# Side-chain requirements of a minibinder against a T9SS C-terminal target domain

The target, from an Ignavibacteria T9SS C-terminal target domain-containing protein, had the sequence: MDFDGSFKFSEAVEIEINVPIKFSLKQNYPNPFNPSTTIKFSIPIAEFVALKIYDVLGSEVATLVNEEKPAGFYEVKFDASNLVSGFYFYRLQTGSFVETKKMMLVK

The starting design was an 84-residue helical minibinder: SIEELKRRLMAAITAVLRLVARNLEVDDDELTEELFLLSKRVRRLMNSEDATEEELQEAYDGVQSFREKFEEAVRERRAELENQ

Predicted starting complex, target first:
Amino acid sequence: MDFDGSFKFSEAVEIEINVPIKFSLKQNYPNPFNPSTTIKFSIPIAEFVALKIYDVLGSEVATLVNEEKPAGFYEVKFDASNLVSGFYFYRLQTGSFVETKKMMLVK
Amino acid sequence: SIEELKRRLMAAITAVLRLVARNLEVDDDELTEELFLLSKRVRRLMNSEDATEEELQEAYDGVQSFREKFEEAVRERRAELENQ
């Protein structure tokens, strides 16, 4: 049987590693928001990750993530206290994945 | 003229952005990416001293094509809600 030292091997082999199987970018919550919202995303492999906020004409107004991240599920809080009410894009970009979503700031 | 085309392009993108802002429940990732790229292209052309009439017309046509696709997505979303 594979686990004759099974007590230790079972624990090591059966460590629940909650690693995503795919990239994802979730809709922010709350939406609309004032002035804070949470953005969730997942990456299935370690990569350099950029998560940025843009205004309606695609000009960058904030950077929330701009670094290498291991595989995992992530939550990032965004505080828009210094922005005006309106429609914004947020965009997750890695070497393997790009996705853009929209959100509404209502102050 | 270039200035007339720029005015029409700005008006078109503004109308689309307002339409999208009023229909945030339409959650289509491909359309959202298309809108983002269109918005960036429009900003670049508005700030360009070298934008051609062809480029401005192509951007305008792209914005109007997006509007049609987005309006269809809005109709589809409304139909889904009525069937629930």

The site lay across the target's strands, where Tyr54, Phe87 and Phe89 formed an aromatic surface between the Val56–Ser59 loop and the strand carrying Thr100 to Met104. The binder covered it with helices 1 and 2 and their connecting loop.

All structures were predicted, and the effect of each substitution was inferred from the computed interface rather than measured. Each design was made from, and compared with, the best one so far, termed the template.

## Helix 3 and the face of helix 2

The predicted verdict on V74I was an equivalent binder. Neither valine nor isoleucine at this helix 3 position made steady contact with the target. Elsewhere, the salt bridge from binder Asp27 to target Lys101 disappeared without evident cost.

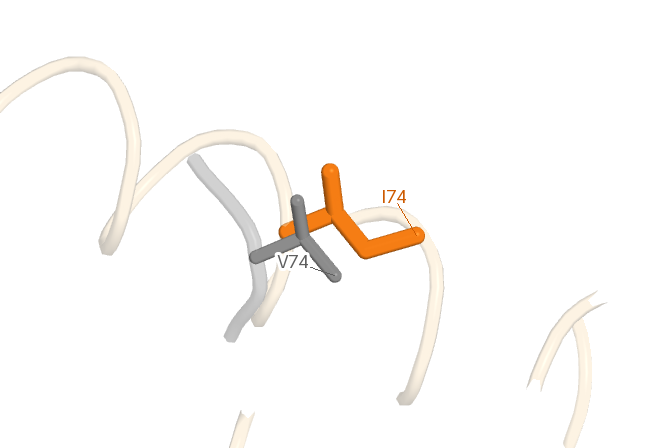
V74I is shown with the old side chain gray and the new one orange, with no target residue (otherwise blue) close enough to draw. These views use one predicted model apiece and draw its polar contacts as dashes; the discussion ignores those that don't recur across predictions.

For this binder, L35P was predicted to hinder binding severely. Leu35 had rested against target Phe87 and Phe89, whereas proline only grazed Phe89. Binder Leu17 also lost target Phe87, and both salt bridges to target Lys101 opened. Proline lacks a backbone amide hydrogen, so it may have disturbed helix 2 as well as removing hydrophobic surface.

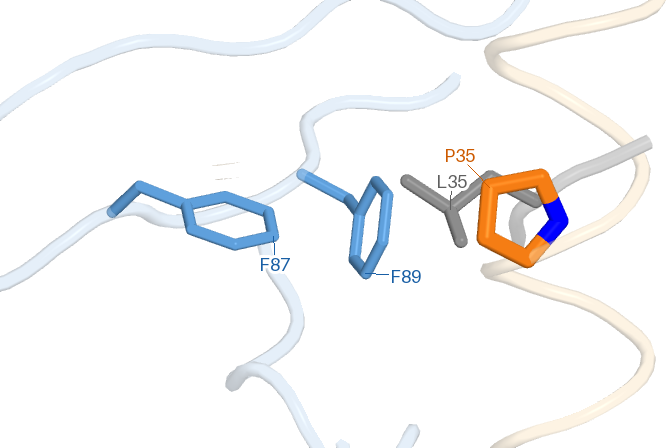
L35P is shown with target Phe87 and Phe89.

## The binder loop and the target lysines

D27N likely left complex formation unaffected, according to the prediction. The neutral amide gave up the salt bridge to target Lys101 and only brushed target Gln27 and Lys102, suggesting that the charge contributed little.

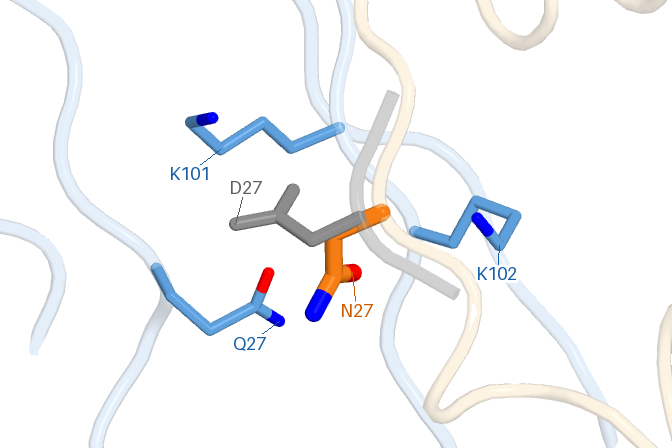
D27N is shown with target Gln27, Lys101 and Lys102.

When D27E was introduced into the template, predicted binding held steady. Glutamate kept the charge but also lost the bridge, making only slight contact with target Gln27.

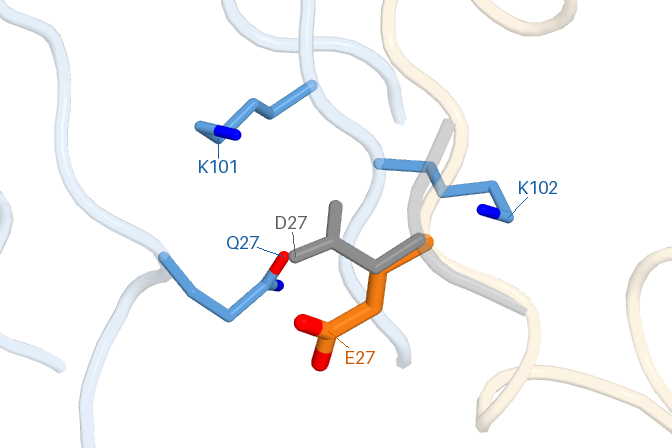
D27E is shown with target Gln27, Lys101 and Lys102.

The V20A/T32V design was computed to be an equivalent binder. Ala20 gave up most of valine's packing against target Phe87 and Lys102. Val32 kept threonine's contacts with target Phe89, Thr100 and Lys101, but exchanged its hydrogen bond to Lys102 for packing. New backbone hydrogen bonds from binder Asn23 and Leu24 to target Lys102 may have compensated. The starting design remained the template.

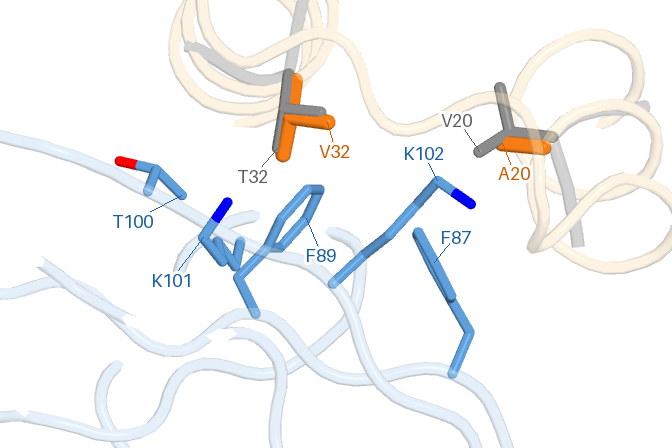
V20A/T32V is shown with target Phe87, Phe89, Thr100, Lys101 and Lys102.

## The aromatic surface and its borders

T14M/K40Q was predicted to help binding, and this design became the template. Position 14 in helix 1 had no steady target contact before or after. In helix 2, Lys40 had lain against target Gly58, and glutamine kept that contact while adding a hydrogen bond to the glycine backbone. An amide suits an exposed peptide group, making this a plausible source of the gain, although neither substitution was tested alone.

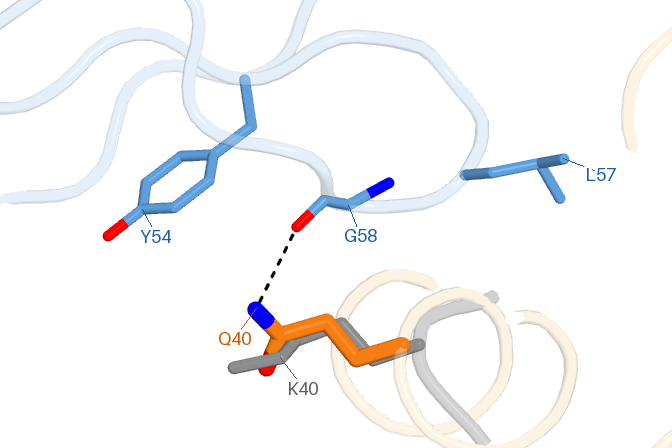
K40Q is shown with target Tyr54, Leu57 and Gly58.

D29R/F36N was expected to strongly disfavor complex formation. The binder could no longer be placed reliably, so only the former contacts could be interpreted. Asp29 had paired with target Lys101, despite lying near target Glu99, and Phe36 had nestled among target Tyr54, Gly58, Phe89, Arg91 and Thr100. The charge reversal, the replacement of a ring by a small amide, or both could have been responsible.

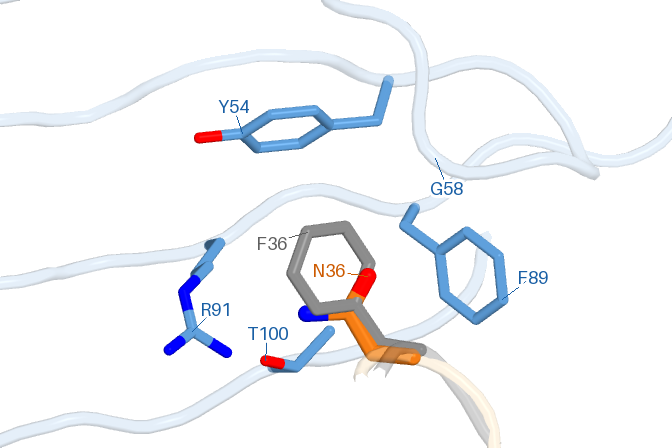
F36N is shown laid onto the template's pose, with target Tyr54, Gly58, Phe89, Arg91 and Thr100.

When L24M was introduced into the template, predicted binding improved, and the substitution was carried forward. Leucine in the binder loop had contacted target Lys102 and Met104; methionine reached Phe87 and Met103 as well. Its longer, flexible side chain presumably fitted this largely nonpolar patch better, outweighing the loss of the hydrogen bond from binder Thr32 to target Lys102.

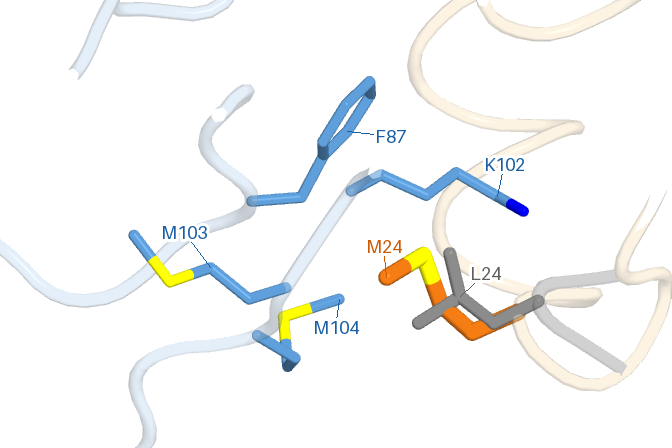
L24M is shown with target Phe87, Lys102, Met103 and Met104.

The computed verdict on A21L/F36H was a greatly impaired binder. In helix 1, Leu21 packed against target Phe87 and Met104, which alanine had scarcely reached, but binder Met24 lost target Met103. His36 retained target Tyr54, Phe89 and Thr100 while losing Gly58 and Arg91. Crowding near binder Met24 and a smaller, more polar ring at position 36 were both possible causes.

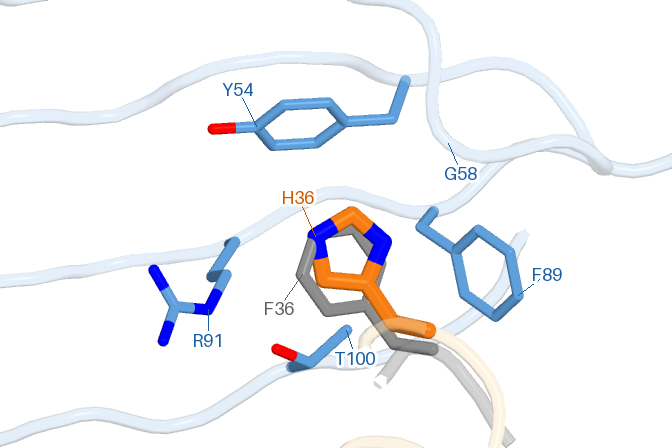
F36H is shown with target Tyr54, Gly58, Phe89, Arg91 and Thr100.

For this binder, F36W/Q40W hindered modelled binding. Trp36 kept phenylalanine's partners except target Gly58, while Trp40 forfeited the hydrogen bond to that residue and only skimmed the loop. Target Leu57 also lost its packing with binder Ile13 and its hydrogen bond from binder Arg43. The bulky indoles may have prevented close seating against the target loop, though their effects were not separated.

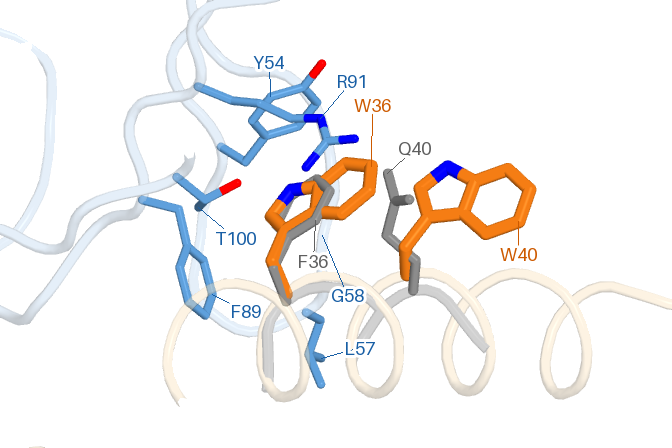
F36W/Q40W is shown with target Tyr54, Leu57, Gly58, Phe89, Arg91 and Thr100.

## Other positions along helices 2 and 3

G62A likely left modelled complex formation unchanged. Alanine generally suits a helix better than glycine, but neither residue engaged the target from this point in helix 3.

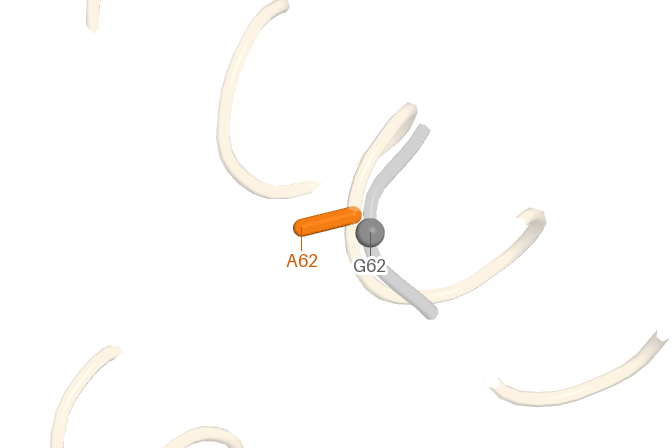
G62A is shown with no target residue near enough to draw.

With E30R/K69R in the template, predicted binding stayed level. Neither position, in helices 2 and 3 respectively, had a steady target partner before or after, which probably explained why even a charge reversal was tolerated.

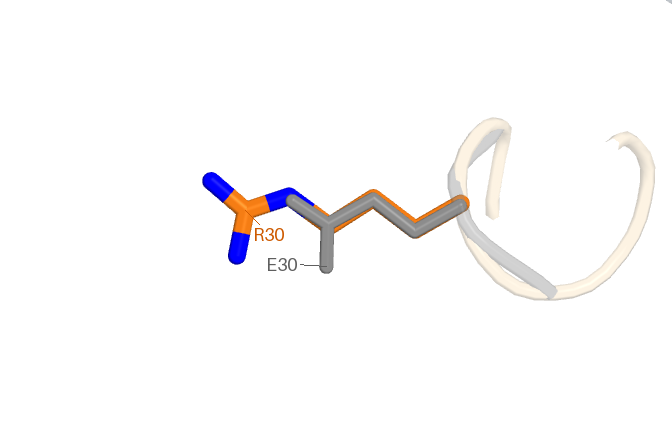
E30R is shown with no target residue near enough to draw.

## The target's Val56–Ser59 loop and neighboring rings

I13Y yielded a binder predicted to be equivalent. In helix 1, isoleucine's packing against target Leu57 gave way to a hydrogen bond from tyrosine to the target Val56 backbone. Binder Ser39 and Arg43 meanwhile lost their bonds to the backbones of target Val56 and Leu57, so the new bond appeared to be an exchange with no net benefit.

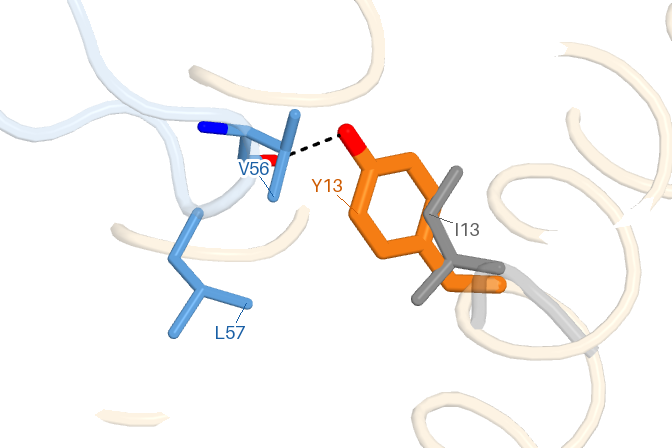
I13Y is shown with target Val56 and Leu57.

F36M was computed to hinder binding. Methionine still reached target Tyr54, Phe89, Arg91 and Thr100, but lost Gly58, and binder Ile13 parted from target Leu57. This substitution isolated position 36 and suggested that hydrophobicity alone was insufficient: a flat, rigid ring probably fitted the surrounding aromatic and arginine side chains better.

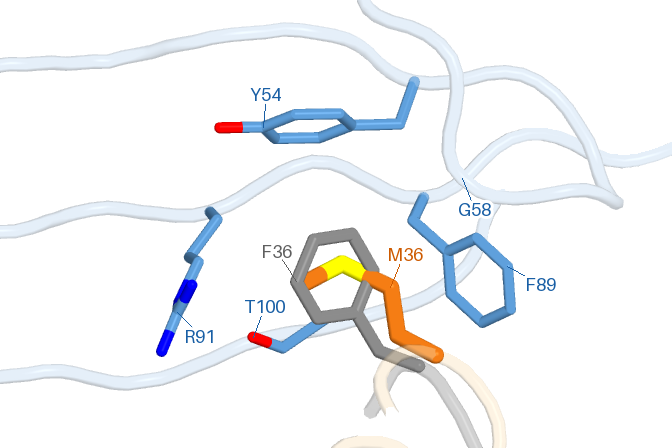
F36M is shown with target Tyr54, Gly58, Phe89, Arg91 and Thr100.

L35R/S39D strongly disfavored predicted complex formation. Arg35 made only glancing contacts where leucine had packed against target Phe89. Asp39 lost serine's hydrogen bond to the target Val56 backbone and most of its contact with Leu57, and binder Ile13, Leu17 and Val20 each lost packing. The cost of burying charge against a nonpolar surface was a reasonable explanation, but it could not be assigned to either substitution alone.

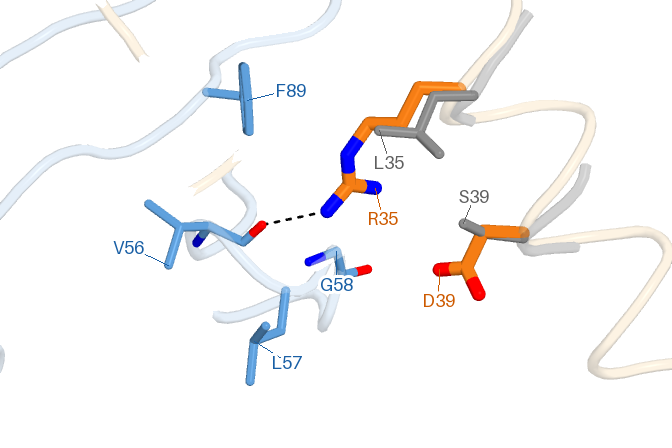
L35R/S39D is shown with the template laid onto the new pose, beside target Val56, Leu57, Gly58 and Phe89.

When L17V/N83R was introduced, computed binding held steady. The shorter Val17 preserved the hydrophobic contacts of helix 1 with target Val56 and Phe87, while position 83, at the end of helix 3, had no steady partner in either form.

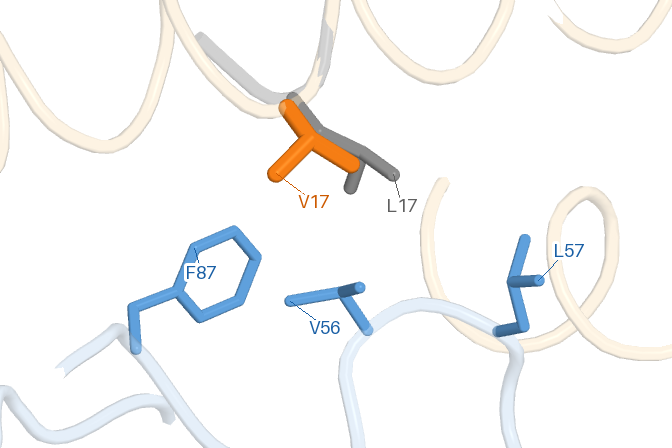
L17V is shown with target Val56, Leu57 and Phe87.

The predicted verdict on S39G was an equivalent binder. Glycine lost the hydrogen bond to target Val56 and hardly reached Leu57, so the serine hydroxyl appeared dispensable. By inference, L35R/S39D had suffered from the added charges or the missing leucine more than from losing this bond.

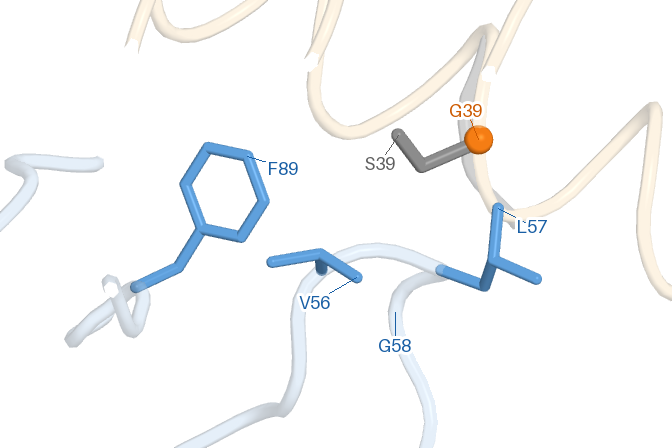
S39G is shown with target Val56, Leu57, Gly58 and Phe89.

## The interface as a whole

The best design carried T14M/L24M/K40Q and was predicted to bind better than the start, through a confidently modelled interface: SIEELKRRLMAAIMAVLRLVARNMEVDDDELTEELFLLSQRVRRLMNSEDATEEELQEAYDGVQSFREKFEEAVRERRAELENQ

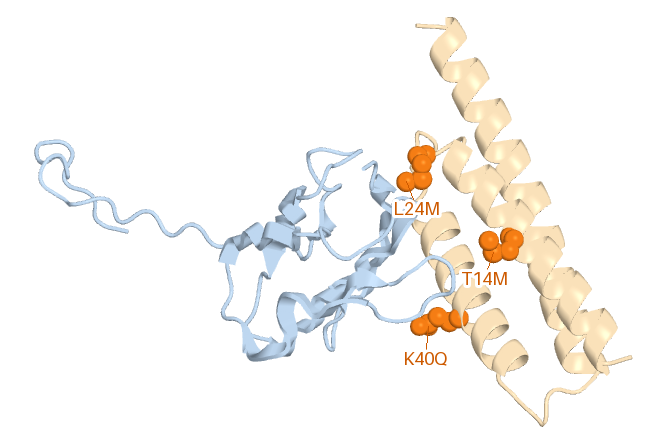
The final complex is shown with the target pale blue, the binder pale orange and the T14M/L24M/K40Q side chains as orange spheres.

The predictions favored a binder that covered the target's aromatic surface with well-fitted nonpolar side chains: phenylalanine at position 36 against target Tyr54, Phe89 and Arg91, leucine at 35 against target Phe89, and methionine at 24 reaching target Phe87 and Met103. At the rim, they favored glutamine at 40 bonded to the target Gly58 backbone, although its benefit was seen only together with T14M.

Smaller nonpolar residues were tolerated at binder positions 17 and 20 in the pairs tested, and neither the Asp27 salt bridge nor the Ser39 hydrogen bond was required. Binder Asp29, Glu33 and Arg43 retained polar contacts with target Lys101, Arg91 and the loop backbone, respectively, but none was varied alone. The predictions argued against proline at 35 and against replacing Phe36. Less directly, because the evidence came from paired substitutions, they discouraged charges at 35 and 39, arginine at 29, and added bulk at 21 and 40.